An arginine on a helix of the target, a MarR family transcriptional regulator, meets a cluster of aspartates on the 82-residue starting minibinder. All structures and binding effects described here are computed, not measured.

Target sequence: MKSNSGFYISRIKQVNTRLLNKFLAQKNITAFNGEQGRILHVLWENDGISNRELSKKSGLAMSSLTTMLERMEEKNLLIRKFCPTDKRKILIFLTDYAKSLKSEYDEISDKMTEISFEGISNEERLAFETTLEKVLYNFEKAEQEFNKK

Starting binder: MDELTKALDEFDDKLFFYAWDRGIDLDKASLFYGDVYSTFFALKRLAESSKDKKEQEKKLQAIVDFLKKNMKKIIEEKFKNQ

Structure prediction before any mutation:
Amino acid sequence: MKSNSGFYISRIKQVNTRLLNKFLAQKNITAFNGEQGRILHVLWENDGISNRELSKKSGLAMSSLTTMLERMEEKNLLIRKFCPTDKRKILIFLTDYAKSLKSEYDEISDKMTEISFEGISNEERLAFETTLEKVLYNFEKAEQEFNKK
Amino acid sequence: MDELTKALDEFDDKLFFYAWDRGIDLDKASLFYGDVYSTFFALKRLAESSKDKKEQEKKLQAIVDFLKKNMKKIIEEKFKNQ
């Protein structure tokens, strides 16, 4: 069976990020770009999480995440602290500056969601998201089995 | 300005397909696009600080022309060690 899902997933991510950058520029937001906004989005819900947890929730590979976190720390968006219960573990916390940016990001994020599902019923959206979750589960399971070796 | 936005869109597409065709990590390509986008918008803001509209337009066109002429080279230099 031949499928275009991998291409569409990759293209949707690309265009989504590009459009997010355009909305940030429209509002004269220079504190972060669209890729960094994805990381901020995760941290605004629950900061104080590890690099590994942030990689999983943001969908970025560890190498890409590490590079981006260094840049975001230089911009005073986050800080990295050792975990009190495991000193080998580094936890990521938002600065007060980054926390102050949430409301502007939320406005843009809401608009992006409206654009994404324009002309798509709520039932279609739920079915789409459910299917994506199943596909993600299949890949995560396969990866876990690969890594047992 | 629409011309810079169009050039950045073209850059993003060329970068995506360059990476896709070569198996380059698309997250790394996306991060690089973000860097290029931020850089060119900073140049745009500097050009817009000019008081003379003719000078401003000349600088903006030079920025657009540079990106259009060099986008393939910029991509190739970034990922030559893929």
């Amino acid at each position: 069976m031949k499928s275009n899902s991998g291409f569409y997933i990759s293209r949707i991510k690309q265009v989504n990020t590009r459009l997010l950058n355009k909305f940030l520029a429209q509002k004269n937001i220079t504190a972060f770009n669209g890729e960094q906004g994805r990381i901020l989005h995760v941290l605004w819900e629950n900061d104080g999480i590890s690099n590994r947890e942030l990689s999983k929730k943001s969908g970025l590979a560890m190498s890409s995440l590490t590079t981006m976190l260094e840049r975001m720390e230089e911009k005073n968006l986050l800080i990295r602290k050792f975990c009190p219960t495991d000193k080998r573990k580094i936890l990521i916390f938002l600065t007060d500056y980054a926390k102050s940016l949430k409301s502007e990001y939320d406005e843009i994020s809401d608009k992006m969601t409206e654009i994404s599902f324009e002309g798509i019923s709520n039932e279609e959206r739920l079915a789409f998201e459910t299917t994506l979750e199943k596909v993600l589960y299949n890949f995560e399971k396969a990866e876990q089995e690969f890594n047992k070796k | 300005m629409d011309e810079l936005t169009k050039a950045l869109d073209e850059f993003d597409d060329k970068l995506f397909f360059y990476a896709w065709d070569r198996g380059i990590d698309l997250d790394k390509a996306s991060l690089f696009y973000g860097d290029v986008y931020s850089t060119f918008f900073a140049l745009k803001r500097l050009a817009e600080s000019s008081k003379d509209k003719k000078e401003q337009e000349k600088k903006l066109q030079a920025i657009v022309d540079f990106l259009k002429k060099n986008m393939k080279k910029i991509i190739e230099e970034k990922f030559k060690n893929q």

That arginine is R18. Each variant is compared with the parent sequence, the best design so far. Replacements are always in the binder, and their contact partners belong to the target.

## Variant 1

What follows from D to H at position 13 and D to N at position 25? D13 forms salt bridges with R11 and R18 and hydrogen-bonds to Q14; loop residue D25 grazes S64.

Prediction: The calculation disfavors this variant and finds no reliable pose. Removing negative charge beside the arginines is a plausible cause.

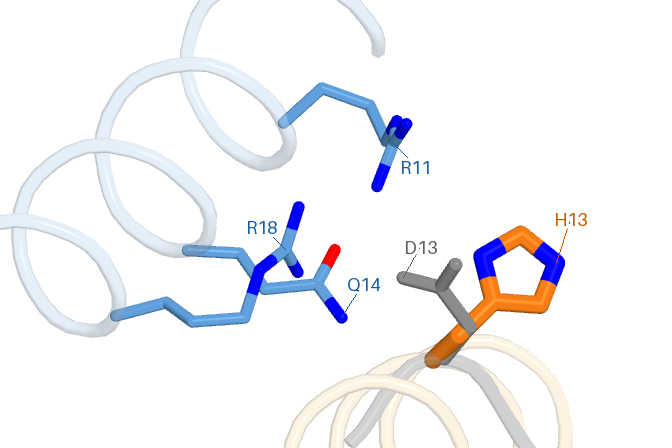
D to H at position 13 near R11, Q14 and R18, with the old side chain gray, the new orange and target residues blue. Dashes in these pictures mark polar contacts in a single prediction; the text counts only contacts that most of the models share.

## Variant 2

What about D to S at position 12, D to W at 13, L to F at 31 and S to Q at 38? Both aspartates engage Q14 and R18, L31 rests against S64 and M68, and S38 brushes N33.

Prediction: This is a poorer predicted binder. Its placement is uncertain, and no single replacement can be blamed.

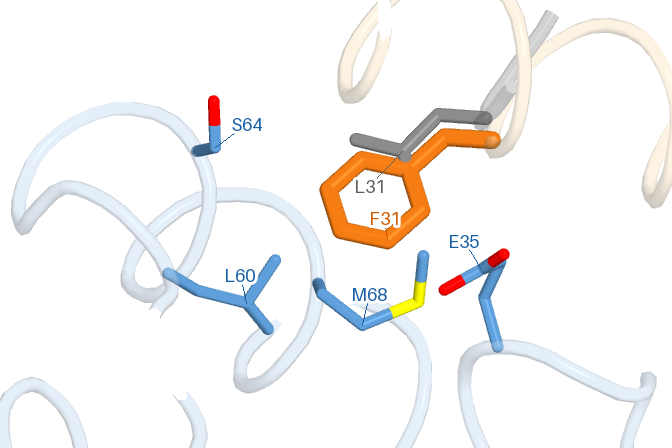
L to F at position 31, with target E35, L60, S64 and M68.

## Variant 3

How does D to T at position 12 fare alone? D12, in helix 1, hydrogen-bonds to Q14 and pairs with R18.

Prediction: The replacement is expected to hurt. No dependable pose emerges, probably because neutral, branched threonine cannot reproduce aspartate's interactions.

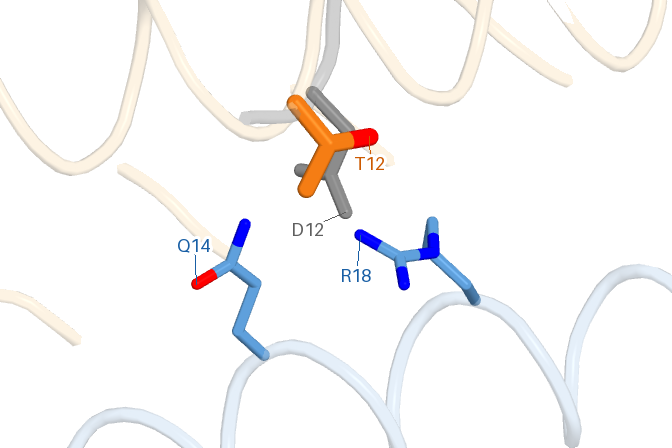
D to T at position 12, with target Q14 and R18.

## Variant 4

What do K to E at position 28 and S to E at 30 do? In helix 2, K28 grazes S64 and S30 hydrogen-bonds to E35.

Prediction: Computed binding is about unchanged, so the parent sequence stays. E30 pairs with K13 and R38 and hydrogen-bonds to T17. Repulsion from target E35, and binder W20 losing contact with S10, may offset those gains.

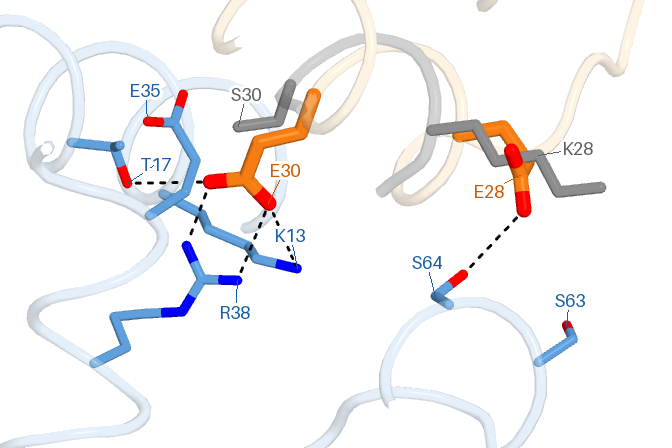
S to E at position 30 and K to E at 28, with target K13, E35, R38 and S64.

## Variant 5

What comes of D to K at position 12 with S to G at 38? D12 holds Q14 and R18; S38 hardly reaches N33.

Prediction: The pair is disfavored, with no settled pose. Lysine may repel R18, and glycine may loosen helix 2.

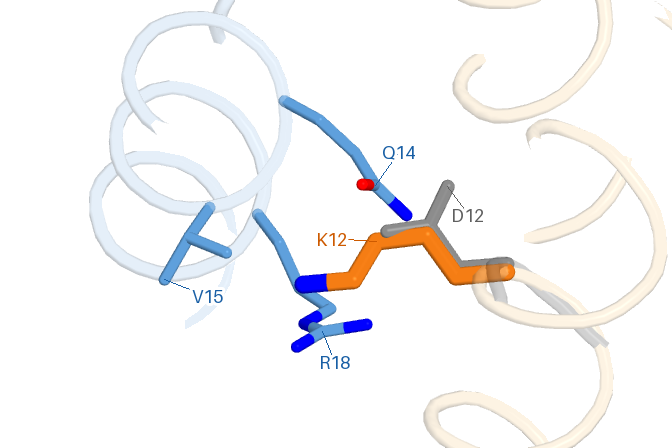
D to K at position 12, overlaid on the parent's pose, with target Q14, V15 and R18.

## Variant 6

How about D to N at position 12 and L to Q at 31? D12 pairs with R18, while L31 lies against S64 and M68.

Prediction: A poorer predicted binder results, without a reliable placement. Asparagine keeps aspartate's shape but not its charge, and polar glutamine may suit M68 less.

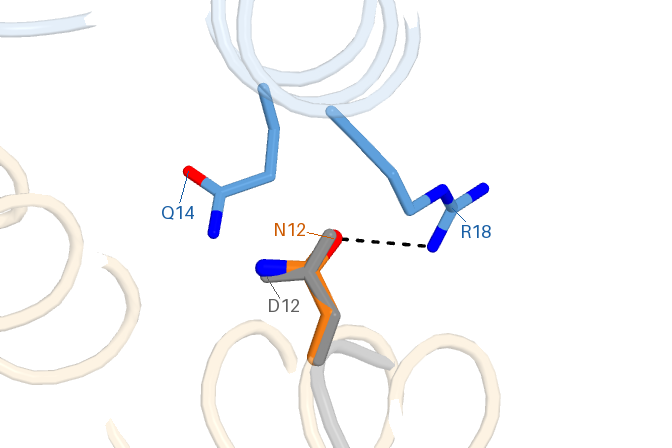
D to N at position 12, with target Q14 and R18.

## Variant 7

What does S to D at position 38 do alone? This helix 2 serine only skims N33.

Prediction: It is expected to help greatly, and the variant becomes the parent sequence. D38 hydrogen-bonds to N33 and forms a salt bridge with K75, likely anchoring helix 2 through complementary charge. Binder F17 also gains contact with R11.

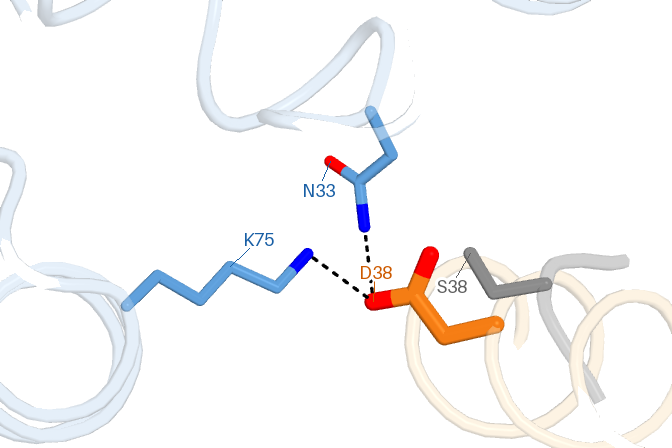
S to D at position 38, with target N33 and K75.

## Variant 8

What follows from F to Q at position 17 and G to A at 34? F17 leans on F7 and R11; G34 grazes N33 and E35.

Prediction: The calculation disfavors them. A34 meets E35, but Q17 has no lasting partner and binder R45 loses T30. The missing aromatic packing may be the main cost.

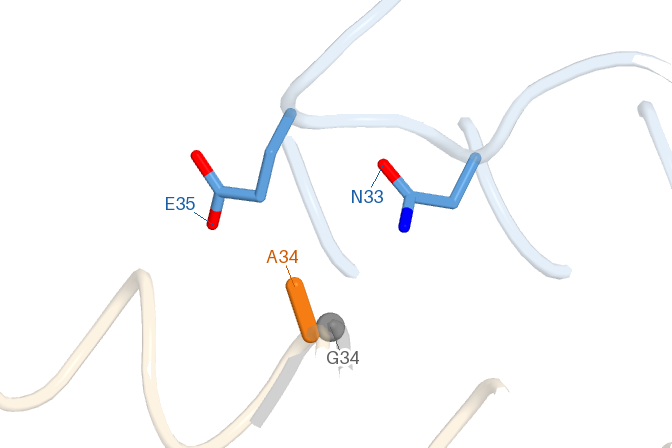
G to A at position 34, with target N33 and E35.

## Variant 9

How do K to E at position 28 and L to V at 31 fare? K28 brushes S64, and L31 touches S64, T67 and M68.

Prediction: This better predicted binder becomes the parent sequence. V31 keeps T67 and M68, while E28 still only brushes S64. These contacts do not explain the gain.

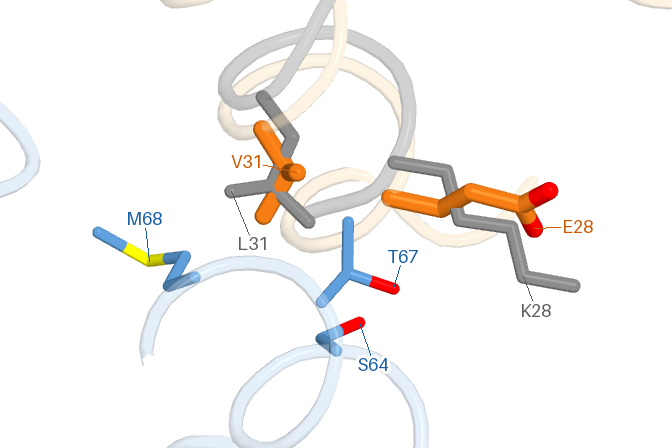
L to V at position 31 and K to E at 28, with target S64, T67 and M68.

## Variant 10

What about F to L at position 17, W to N at 20, D to Y at 27 and D to L at 38? Both aromatics touch F7, while D27 pairs with K13 and D38 with K75.

Prediction: Together they are expected to hurt badly. No trustworthy pose remains, plausibly because aromatic packing and charge pairing disappear at once.

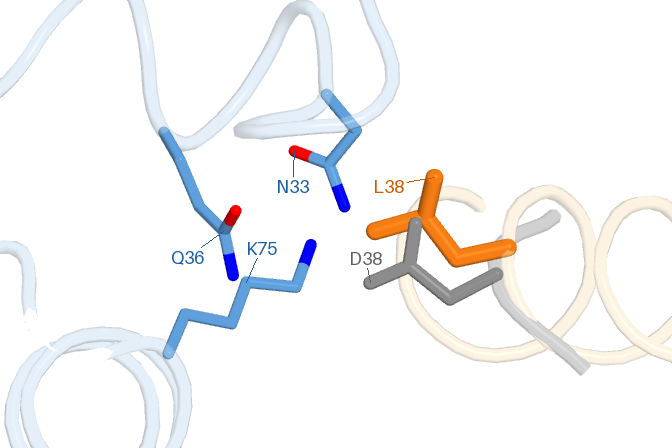
D to L at position 38, overlaid on the parent's pose, with target N33, Q36 and K75.

## Variant 11

What comes of L to H at position 26, D to S at 35, Y to N at 37 and R to E at 45? Along helix 2, L26 grazes S10, D35 pairs with R71, Y37 contacts N21 and N33, and R45 touches T30.

Prediction: This is a far poorer predicted binder. H26 still grazes S10 and S35 hydrogen-bonds to R71, but N37 and E45 lack steady partners. Losing the salt bridge and packing probably outweighs contacts gained elsewhere.

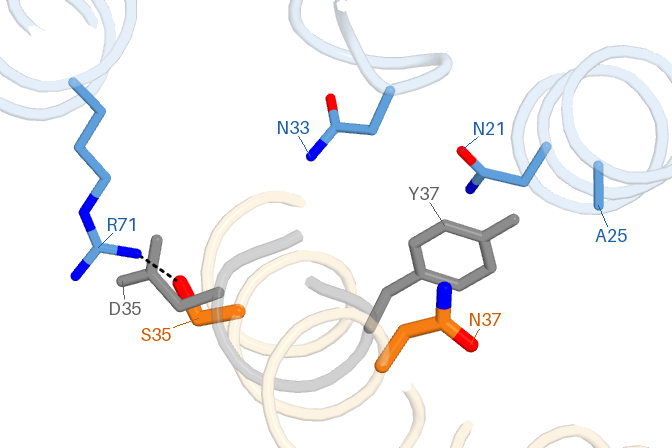
Y to N at position 37 and D to S at 35, with target N21, N33 and R71.

## Variant 12

What do F to M at position 40, F to Q at 41, A to G at 42 and, in helix 3, Q to R at 56 do? Only F41 steadily touches the target, at A25.

Prediction: The calculation favors this variant, making it the parent sequence. None of the new residues holds a target contact, so the interface offers no explanation.

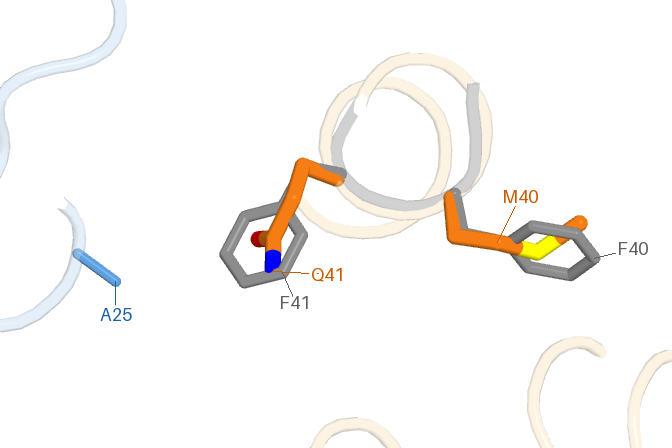
F to Q at position 41 and F to M at 40, with target A25.

## Variant 13

How about D to Q at position 12, L to F at 26, E to A at 28 and S to T at 30? D12 engages Q14 and R18; the others merely skim the target.

Prediction: The set is strongly disfavored and cannot be placed reliably. Losing D12 is the likeliest cause, though the other replacements may contribute.

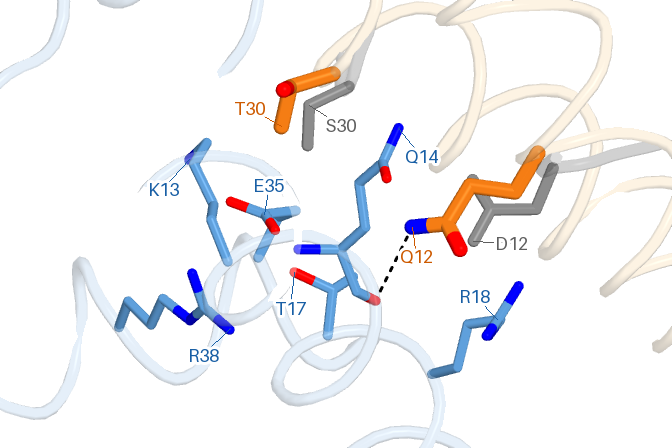
D to Q at position 12 and S to T at 30, with target Q14, R18, E35 and R38.

## Variant 14

What follows from L to M at position 26 and Y to F at 37? L26 grazes S10; Y37 lies against N21 and N33 and hydrogen-bonds to the N21 backbone.

Prediction: The pair is expected to hurt. M26 remains peripheral and F37 keeps only its packing against N21, suggesting that tyrosine's hydroxyl matters.

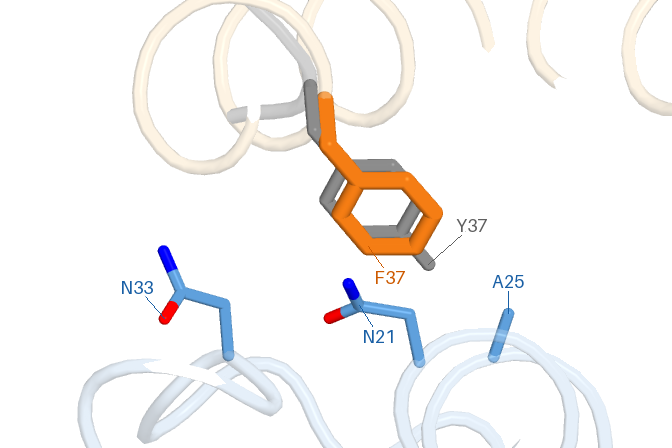
Y to F at position 37, with target N21, A25 and N33.

## Variant 15

How do D to E at position 12 and F to H at 16 fare? D12 engages Q14 and R18, while F16 nestles among F7, S10, R11 and Q14.

Prediction: The calculation heavily disfavors them, leaving no dependable pose. Glutamate keeps the charge but may be too long, and histidine offers less hydrophobic surface.

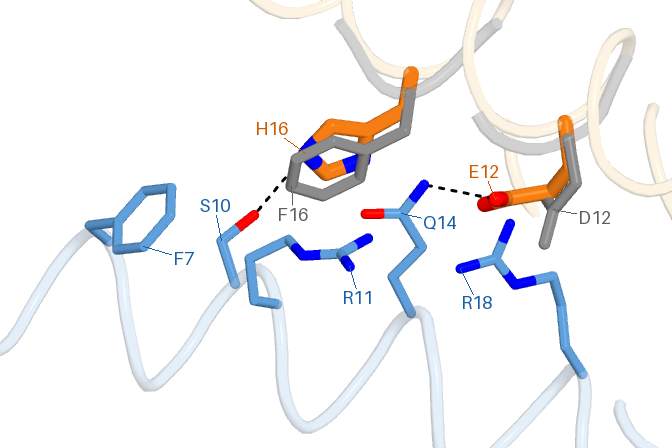
D to E at position 12 and F to H at 16, with target F7, R11, Q14 and R18.

## Variant 16

What about W to Y at position 20 and Y to N at 37? W20 covers G6, F7 and S10; Y37 holds N21 and N33.

Prediction: The variant is a poorer predicted binder. Y20 retains only F7 and N37 scarcely reaches N21, so both smaller side chains probably cover too little.

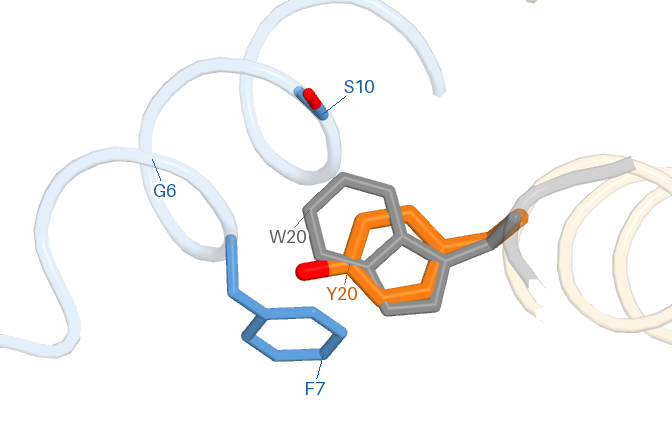
W to Y at position 20, with target G6, F7 and S10.

## What does this target want from a binder?

Variant 12 is best overall, a far better predicted binder than the start. It carries the new residues E28, V31, D38, M40, Q41, G42 and R56.

Final binder: MDELTKALDEFDDKLFFYAWDRGIDLDEASVFYGDVYDTMQGLKRLAESSKDKKEREKKLQAIVDFLKKNMKKIIEEKFKNQ

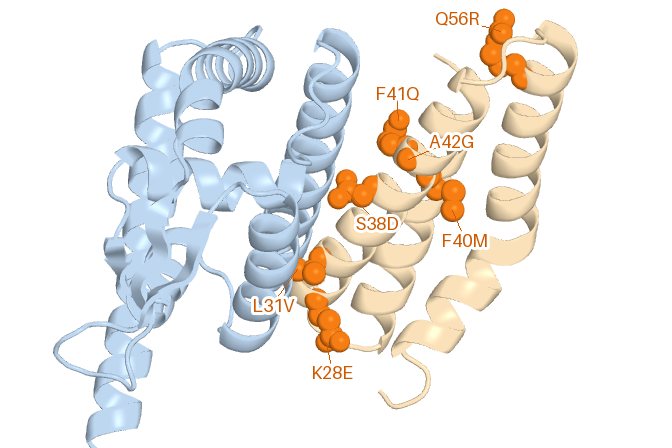
The final complex, target pale blue and binder pale orange, with side chains that differ from the start as orange spheres.

The predictions favor aspartates facing the target's positive charges. Single replacements support binder D12, facing Q14 and R18, and D38, facing N33 and K75. Modelled contacts also support aspartates at 9, 13, 27 and 35. Grouped replacements point less firmly to large aromatics at 16, 17 and 20 around target F7, tyrosine at 37 and a compact hydrophobic residue at 31. The calculations argue against replacing D12, shrinking those aromatics or removing the Y37 hydroxyl, and an added acid beside target E35 may bring no net gain.